# Editing a minibinder against 3-deoxy-manno-octulosonate cytidylyltransferase

The target is 3-deoxy-manno-octulosonate cytidylyltransferase from Saccharophagus degradans.

Target sequence: MNFIVVIPARFASSRLPGKPLADIAGKPMIQWVYERAKLSDASKVIVATDNQQVFDTVKEFGGEVLMTSPKHESGTDRLQEVAQQLGLAKDEIIVNVQGDEPLIPPAVINQVAANIQGNSWASAATLSEPLVESEMVFDPNAVKVVSDVNGAALYFSRAPIPWYRDEYQQPVSQVAPRTDGLVQRHIGIYAYKVNLLNQFVQWPMSALEAVEKLEQLRILSNGKKIHIAPSCELVPGGVDTQADLDRVRAKLKSS

Starting binder: MAKIKLPIGISEEGEVSSEVEVDGITVWVLSIYYNKYEGVYKLVAWIADKNGKLTEHNIVRPEISEEQIKEAVEELKEILKEYGVELVEYEVR

This is the structural model for those sequences.
Amino acid sequence: MNFIVVIPARFASSRLPGKPLADIAGKPMIQWVYERAKLSDASKVIVATDNQQVFDTVKEFGGEVLMTSPKHESGTDRLQEVAQQLGLAKDEIIVNVQGDEPLIPPAVINQVAANIQGNSWASAATLSEPLVESEMVFDPNAVKVVSDVNGAALYFSRAPIPWYRDEYQQPVSQVAPRTDGLVQRHIGIYAYKVNLLNQFVQWPMSALEAVEKLEQLRILSNGKKIHIAPSCELVPGGVDTQADLDRVRAKLKSS
Amino acid sequence: MAKIKLPIGISEEGEVSSEVEVDGITVWVLSIYYNKYEGVYKLVAWIADKNGKLTEHNIVRPEISEEQIKEAVEELKEILKEYGVELVEYEVR
Repeated sequence: MNFIVVIPARFASSRLPGKPLADIAGKPMIQWVYERAKLSDASKVIVATDNQQVFDTVKEFGGEVLMTSPKHESGTDRLQEVAQQLGLAKDEIIVNVQGDEPLIPPAVINQVAANIQGNSWASAATLSEPLVESEMVFDPNAVKVVSDVNGAALYFSRAPIPWYRDEYQQPVSQVAPRTDGLVQRHIGIYAYKVNLLNQFVQWPMSALEAVEKLEQLRILSNGKKIHIAPSCELVPGGVDTQADLDRVRAKLKSS
Repeated sequence: MAKIKLPIGISEEGEVSSEVEVDGITVWVLSIYYNKYEGVYKLVAWIADKNGKLTEHNIVRPEISEEQIKEAVEELKEILKEYGVELVEYEVR
């Protein structure tokens, strides 16, 4: 079954200006992401941007790129615009690969696409990883997810879910590491059915979404199901800050 | 020459500490931070010229002292002058 990778790439970032164009070992970050995505089984990889400089840069390295509205409030709205511009059918699958993940494993892209294809009840699919460190369990920047036995996500939260009633009566520094695999951290890579994207742009922001600042809760709040499974391999952190950029530069310079 | 004032931050990760738009030029100055991979402190500025071309400017110092910060800011002033921008005041916080 075919799927398309879309790489949304906005010029502006709250923490690192011009992030998609940042140089990493002689190539812009968006080119690293594009080339990694091309190693997946995707039938098409396309960058979606609102910025002419990003557009021209992708054209220069020979990538496929679409100009999209600068007025989109979320990356999900941008994906729907791409689906519309490409005339994609309702049952076609888009995998969203972030433009700030130059180390994204192709196998993880393939996994999330296969997961949505293999679970017809799912309107979207995403991934998780076990959370071990107690400080991360209580860190509101680490999104936790719980699921049912079929892999349907029950809820995503910045709160420590599931709540270990006995163990969480202690200060965080005294909570033992998680070794049972029950605490899962959300990995923000998604596959979507185009039909879901078309519905999503019609839905207002949900109350749960607004409180948690988690866009995926709009999907759950509207009664649509999200498949979730542990990633098949480690997903390296993306680039959000200048320090992250230094880390990735050091890693890719040595390779 | 367009005149600007900037706060100069210090942080662990080099977040944007100031953003100024003037005469079609946009200047982002990141907080001074330690780059552990190169073993130096950095003051980083990203500047978009009038055509929207974005350039990363790295100012490197071996340590973070009041004198070293002043020297880094003097280097930043010279970079800004090349874009027609004068940094007339800054505050370290």

All structures and binding outcomes here are computed, not measured.

## L30H and A48Q

Are the binder edits L30H and A48Q favourable or unfavourable for binding?

Prediction: Unfavourable, so the starting design remains the current lead. Strand residue Leu30 rests against target Gln242, whereas His30 meets target Leu16 instead. Gln48 reaches target Phe11, and binder Lys42 pairs with target Asp246 but nears the like-charged Arg249. Losing the leucine's packing may outweigh the gains, though neither edit is isolated.

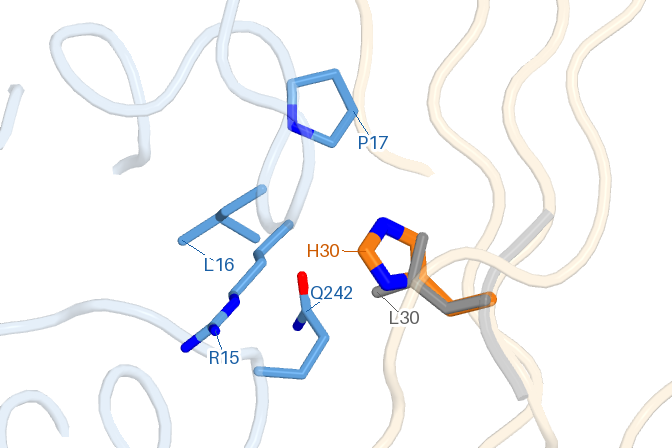
L30H near target Arg15, Leu16, Pro17 and Gln242, with the old side chain gray, the new orange and target residues blue. Here and below, any dashes link polar atoms that lie close in one sampled model; a bond that most other predictions lack is treated as absent in the text.

## G14D and K70E

Could G14D with K70E give the binder a tighter hold?

Prediction: No, a looser hold. Loop residue Gly14 only grazes target Gln242, while Asp14 hydrogen-bonds to the target backbone at Gln242 and Ala243. However, binder Glu13 loses its backbone bond to Ala243, and binder Trp46 its bond to Gln242, apparently a poor trade. Helix position 70 makes no lasting contact either way.

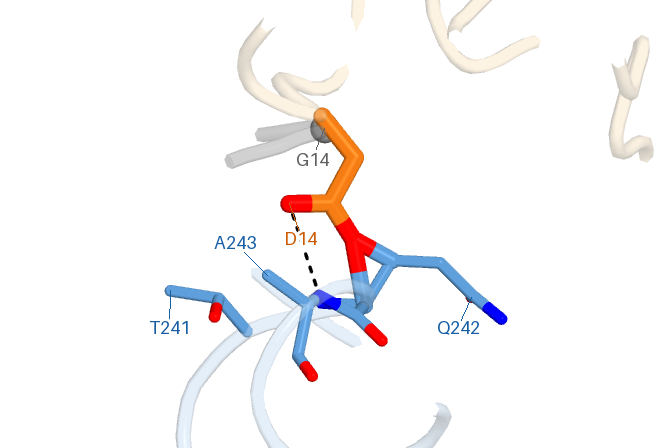
G14D beside target Thr241, Gln242 and Ala243.

## E13Q and K42R

Following E13Q and K42R, how does the candidate compare with the current lead?

Prediction: It binds worse. Neutral Gln13 keeps the loop's backbone bond but gives up the salt bridge to target Arg15, a plausible cause. Strand residue Arg42, like the lysine, merely brushes target Asp246. Binder Trp46 also loses its hydrogen bond.

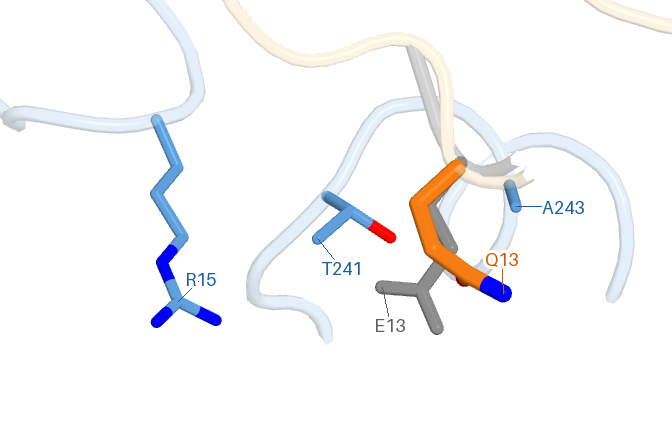
E13Q beside target Arg15, Thr241 and Ala243.

## E12R and Y33W

Could you say whether E12R with Y33W is favourable for binding?

Prediction: No, unfavourable. Arg12 loses the loop's faint contact with target Ala243. Strand residue Trp33 keeps tyrosine's contacts with target Gln242 and Asp246, but binder Trp46 stops hydrogen-bonding to Gln242. The larger ring may disturb its neighbours.

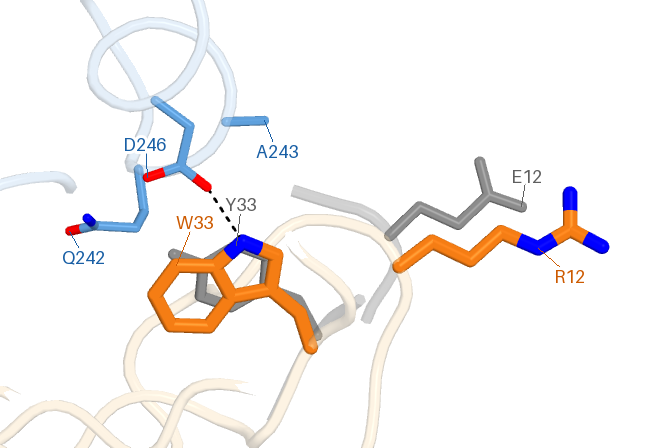
Y33W and E12R with target Gln242, Ala243 and Asp246.

## E15K and E56D

Assume E15K and E56D are introduced. Is binding predicted to drop?

Prediction: Yes, sharply. In the current lead, loop residue Glu15 pairs with target Arg15, and strand residue Glu56 with target Arg249. Reversing one charge and shortening the other side chain could spoil both salt bridges, but the candidate cannot be placed reliably, so its contacts are unknown.

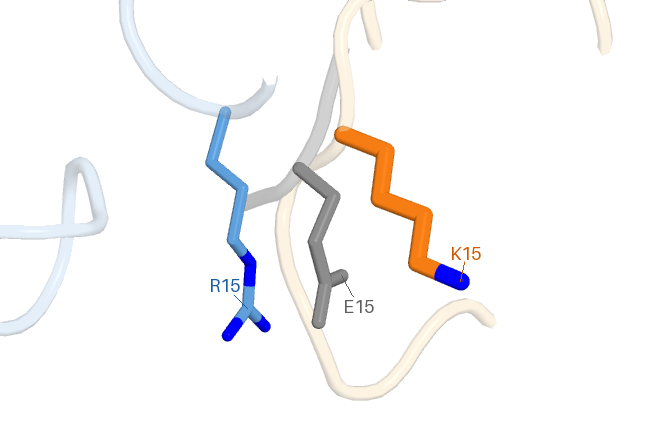
E15K near target Arg15, with the candidate overlaid on the current lead's pose.

## N35D and A48N

Are N35D and A48N favourable or unfavourable for binding?

Prediction: Favourable, and both strand edits enter the current lead. Asp35 replaces a hydrogen bond to target Asp246 with a close approach of like charges, which hardly explains a gain. Asn48 newly skims target Phe11, and binder Glu13 leaves target Thr241. Binder Lys42 gains a salt bridge to Asp246 that may help, although it also appears in the unfavourable L30H and A48Q candidate.

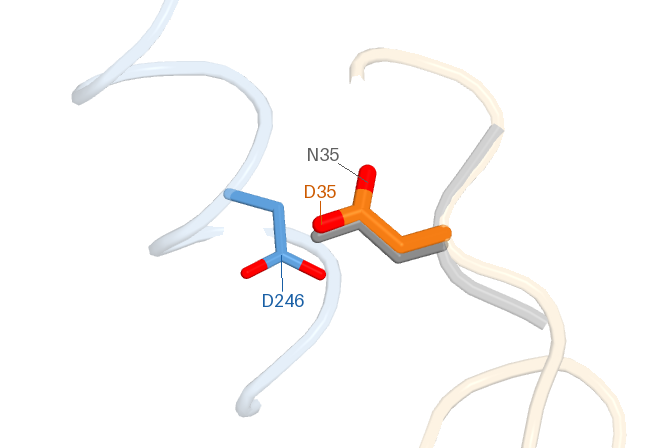
N35D beside target Asp246.

## V16I

Could V16I tighten the binder's hold on the target?

Prediction: Yes, a tighter hold, so V16I joins the current lead. Loop residue Val16 scarcely reaches target Ser14, Arg15 and Pro17, while Ile16 settles against Arg15 and Pro17. Its extra carbon probably fills a small gap without displacing other contacts.

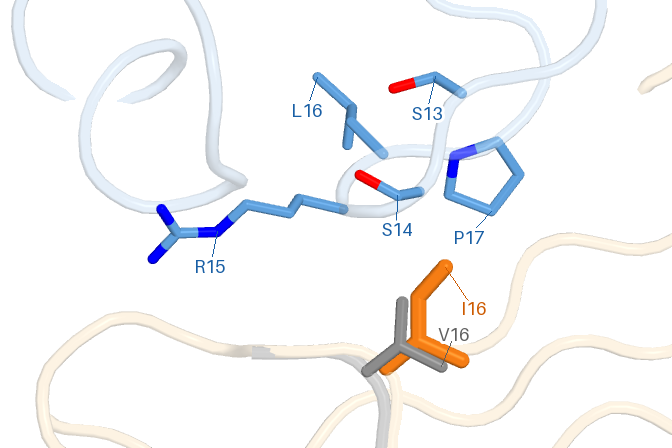
V16I along the target loop from Ser13 to Pro17.

## D35Y and Y37Q

After D35Y and Y37Q, how does binding compare with the current lead's?

Prediction: It is far worse. Loop residue Tyr37 lies across Asp246, Arg247 and Ala250 on a target helix, whereas Gln37 only grazes Ala250. Tyr35 stays against Asp246 without the charge repulsion, but binder Tyr33 and Leu54 lose packing. Removing the broad ring at 37 is a likely cause, though bulk at 35 may contribute.

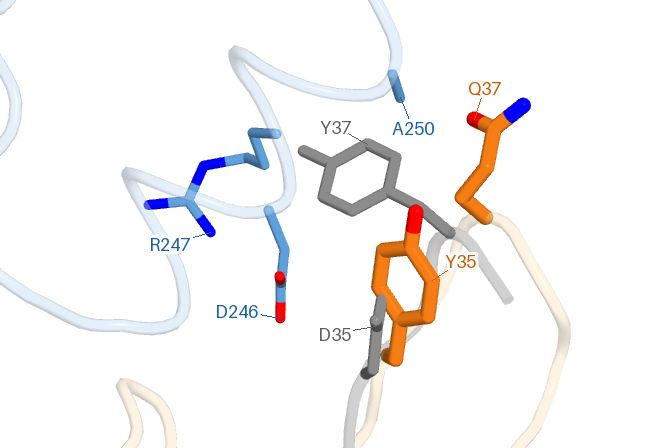
Y37Q and D35Y with target Asp246, Arg247 and Ala250.

## G14Y

Would you call G14Y a favourable change for binding?

Prediction: No, strongly unfavourable. Tyr14 leans on target Ala243, while binder Glu13 loses its packing and backbone bond there, and binder Ile16 leaves target Pro17. That backbone bond also disappears with Asp14, suggesting this loop needs glycine's small size or flexibility.

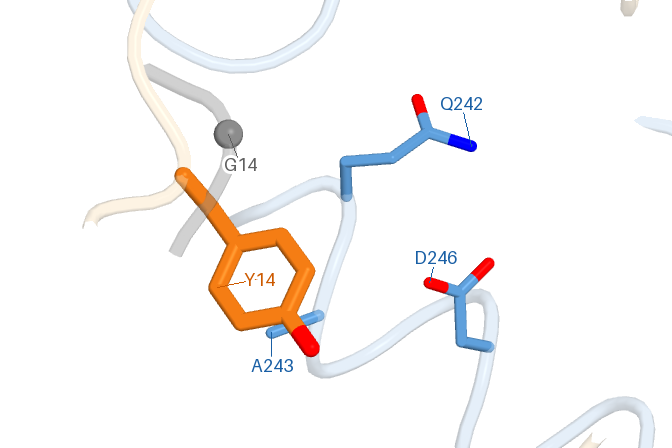
G14Y near target Gln242, Ala243 and Asp246.

## E56T

Suppose E56T is introduced. Is binding expected to fall?

Prediction: Yes, steeply. Glu56 hydrogen-bonds to target Gln242 and forms a salt bridge with target Arg249. Short, neutral Thr56 does neither, and binder Trp46 loses its bond to Gln242 too. Glutamate's reach and charge both seem useful.

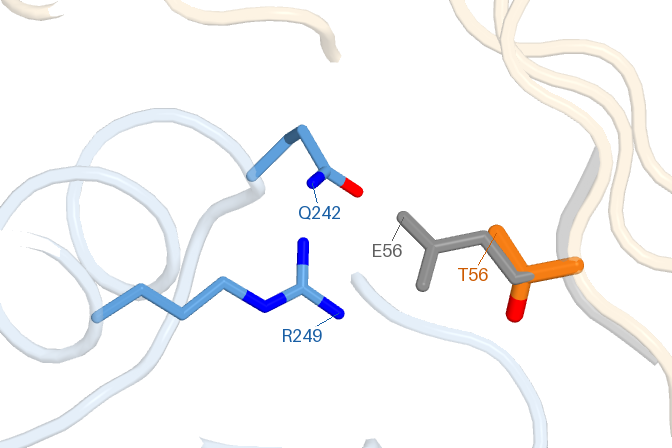
E56T with target Gln242 and Arg249.

## L30H and Y37D

Is L30H with Y37D favourable or unfavourable for binding?

Prediction: Very unfavourable. His30 makes only glancing contacts in place of leucine's packing against target Gln242. Asp37 keeps contact with target Ala250 but no longer covers Asp246 or Arg247, and binder Glu13 nears the like-charged target Asp244. Both edits sacrifice packing, so either could be responsible.

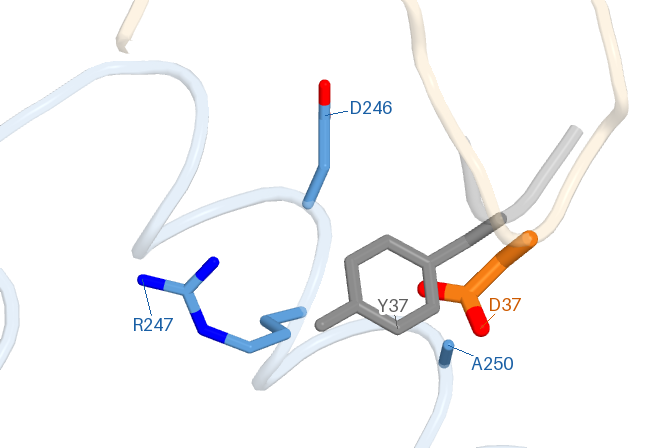
Y37D beside target Asp246, Arg247 and Ala250.

## L54W

Could L54W give the binder a firmer grip?

Prediction: No, a looser one. Strand residue Leu54 sits against target Phe11 and Gly18. Trp54 adds target Pro17 but loses a backbone hydrogen bond to target Gln53. Binder Ile16 comes off Pro17 and binder Glu13 loses its backbone bond, so the bulky ring may shift the fit.

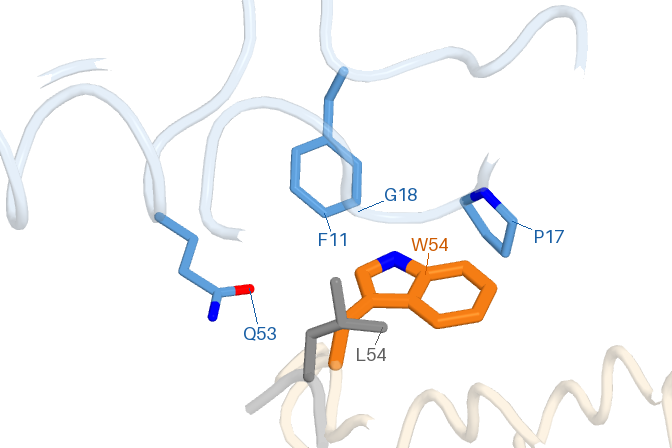
L54W among target Phe11, Pro17, Gly18 and Gln53.

## E13Y and Y33S

With E13Y and Y33S, how does the candidate fare against the current lead?

Prediction: It binds less well. Tyr13 bonds through its backbone to target Gln242 and Ala243 but cannot form the salt bridge to target Arg15. Little Ser33 loses target Asp246 and hardly reaches Gln242, while binder Val44 and Trp46 also lose contacts. Lost charge and lost packing may both matter.

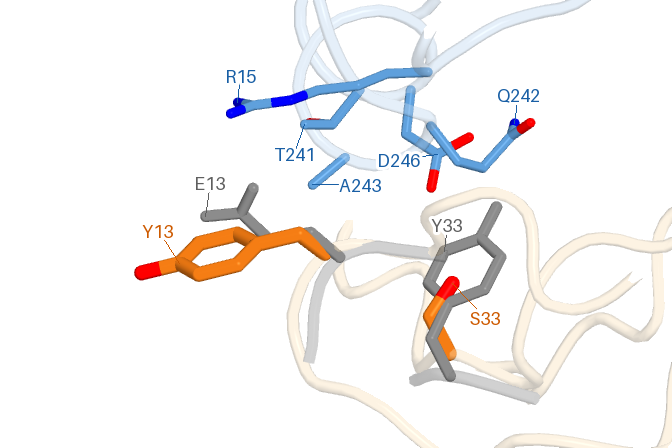
E13Y and Y33S with target Arg15, Gln242, Ala243 and Asp246.

## Y33H

If Y33H is introduced, is binding predicted to drop?

Prediction: Yes, it drops. His33 still meets target Gln242 and hydrogen-bonds to target Asp246, but no longer packs against the latter. Binder Trp46 and Glu56 lose their bonds to Gln242. Tyrosine's particular shape seems to support this network, since tryptophan, serine and histidine all coincide with losing the Trp46 bond.

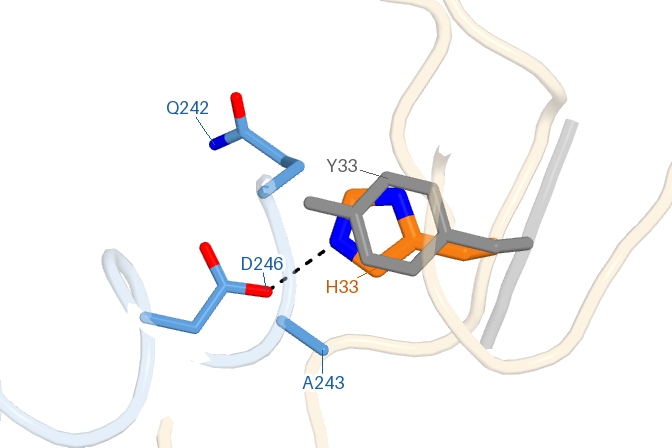
Y33H near target Gln242, Ala243 and Asp246.

## What this target wants from a binder

The best design carries N35D, A48N and V16I, and is predicted to bind far better than the start.

Final binder: MAKIKLPIGISEEGEISSEVEVDGITVWVLSIYYDKYEGVYKLVAWINDKNGKLTEHNIVRPEISEEQIKEAVEELKEILKEYGVELVEYEVR

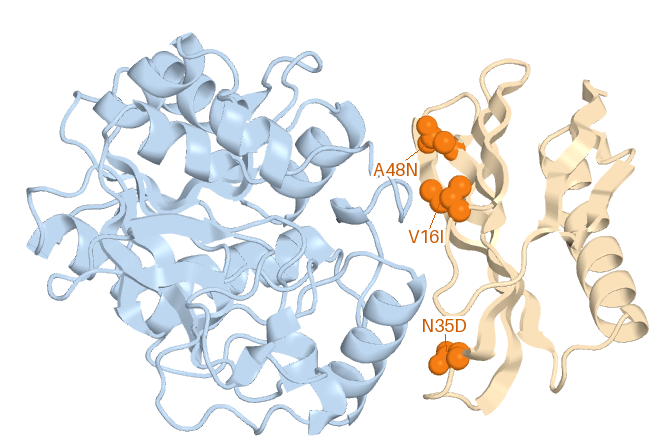
The final complex, with the target pale blue, the binder pale orange and side chains that differ from the start as orange spheres.

Along the target helix, the predictions favour surrounding Gln242 with binder Leu30, Tyr33, Val44, Trp46 and Glu56, combining nonpolar packing with hydrogen bonds, and keeping a broad ring at binder position 37. Against the target loop, they favour hydrophobic binder residues: Ile16, Trp28 and Trp46 at Pro17, and Leu54 at Phe11 and Gly18.

They also favour pairing binder Glu13, Glu56 and Lys42 with target Arg15, Arg249 and Asp246, respectively. Binder Asp35 and Asn48 are supported only as a pair.

The predictions argue against enlarging binder Gly14 or Leu54, shortening Glu56 or replacing Tyr33 and, less certainly because the edits come in pairs, against neutralising Glu13 or replacing Leu30 or Tyr37.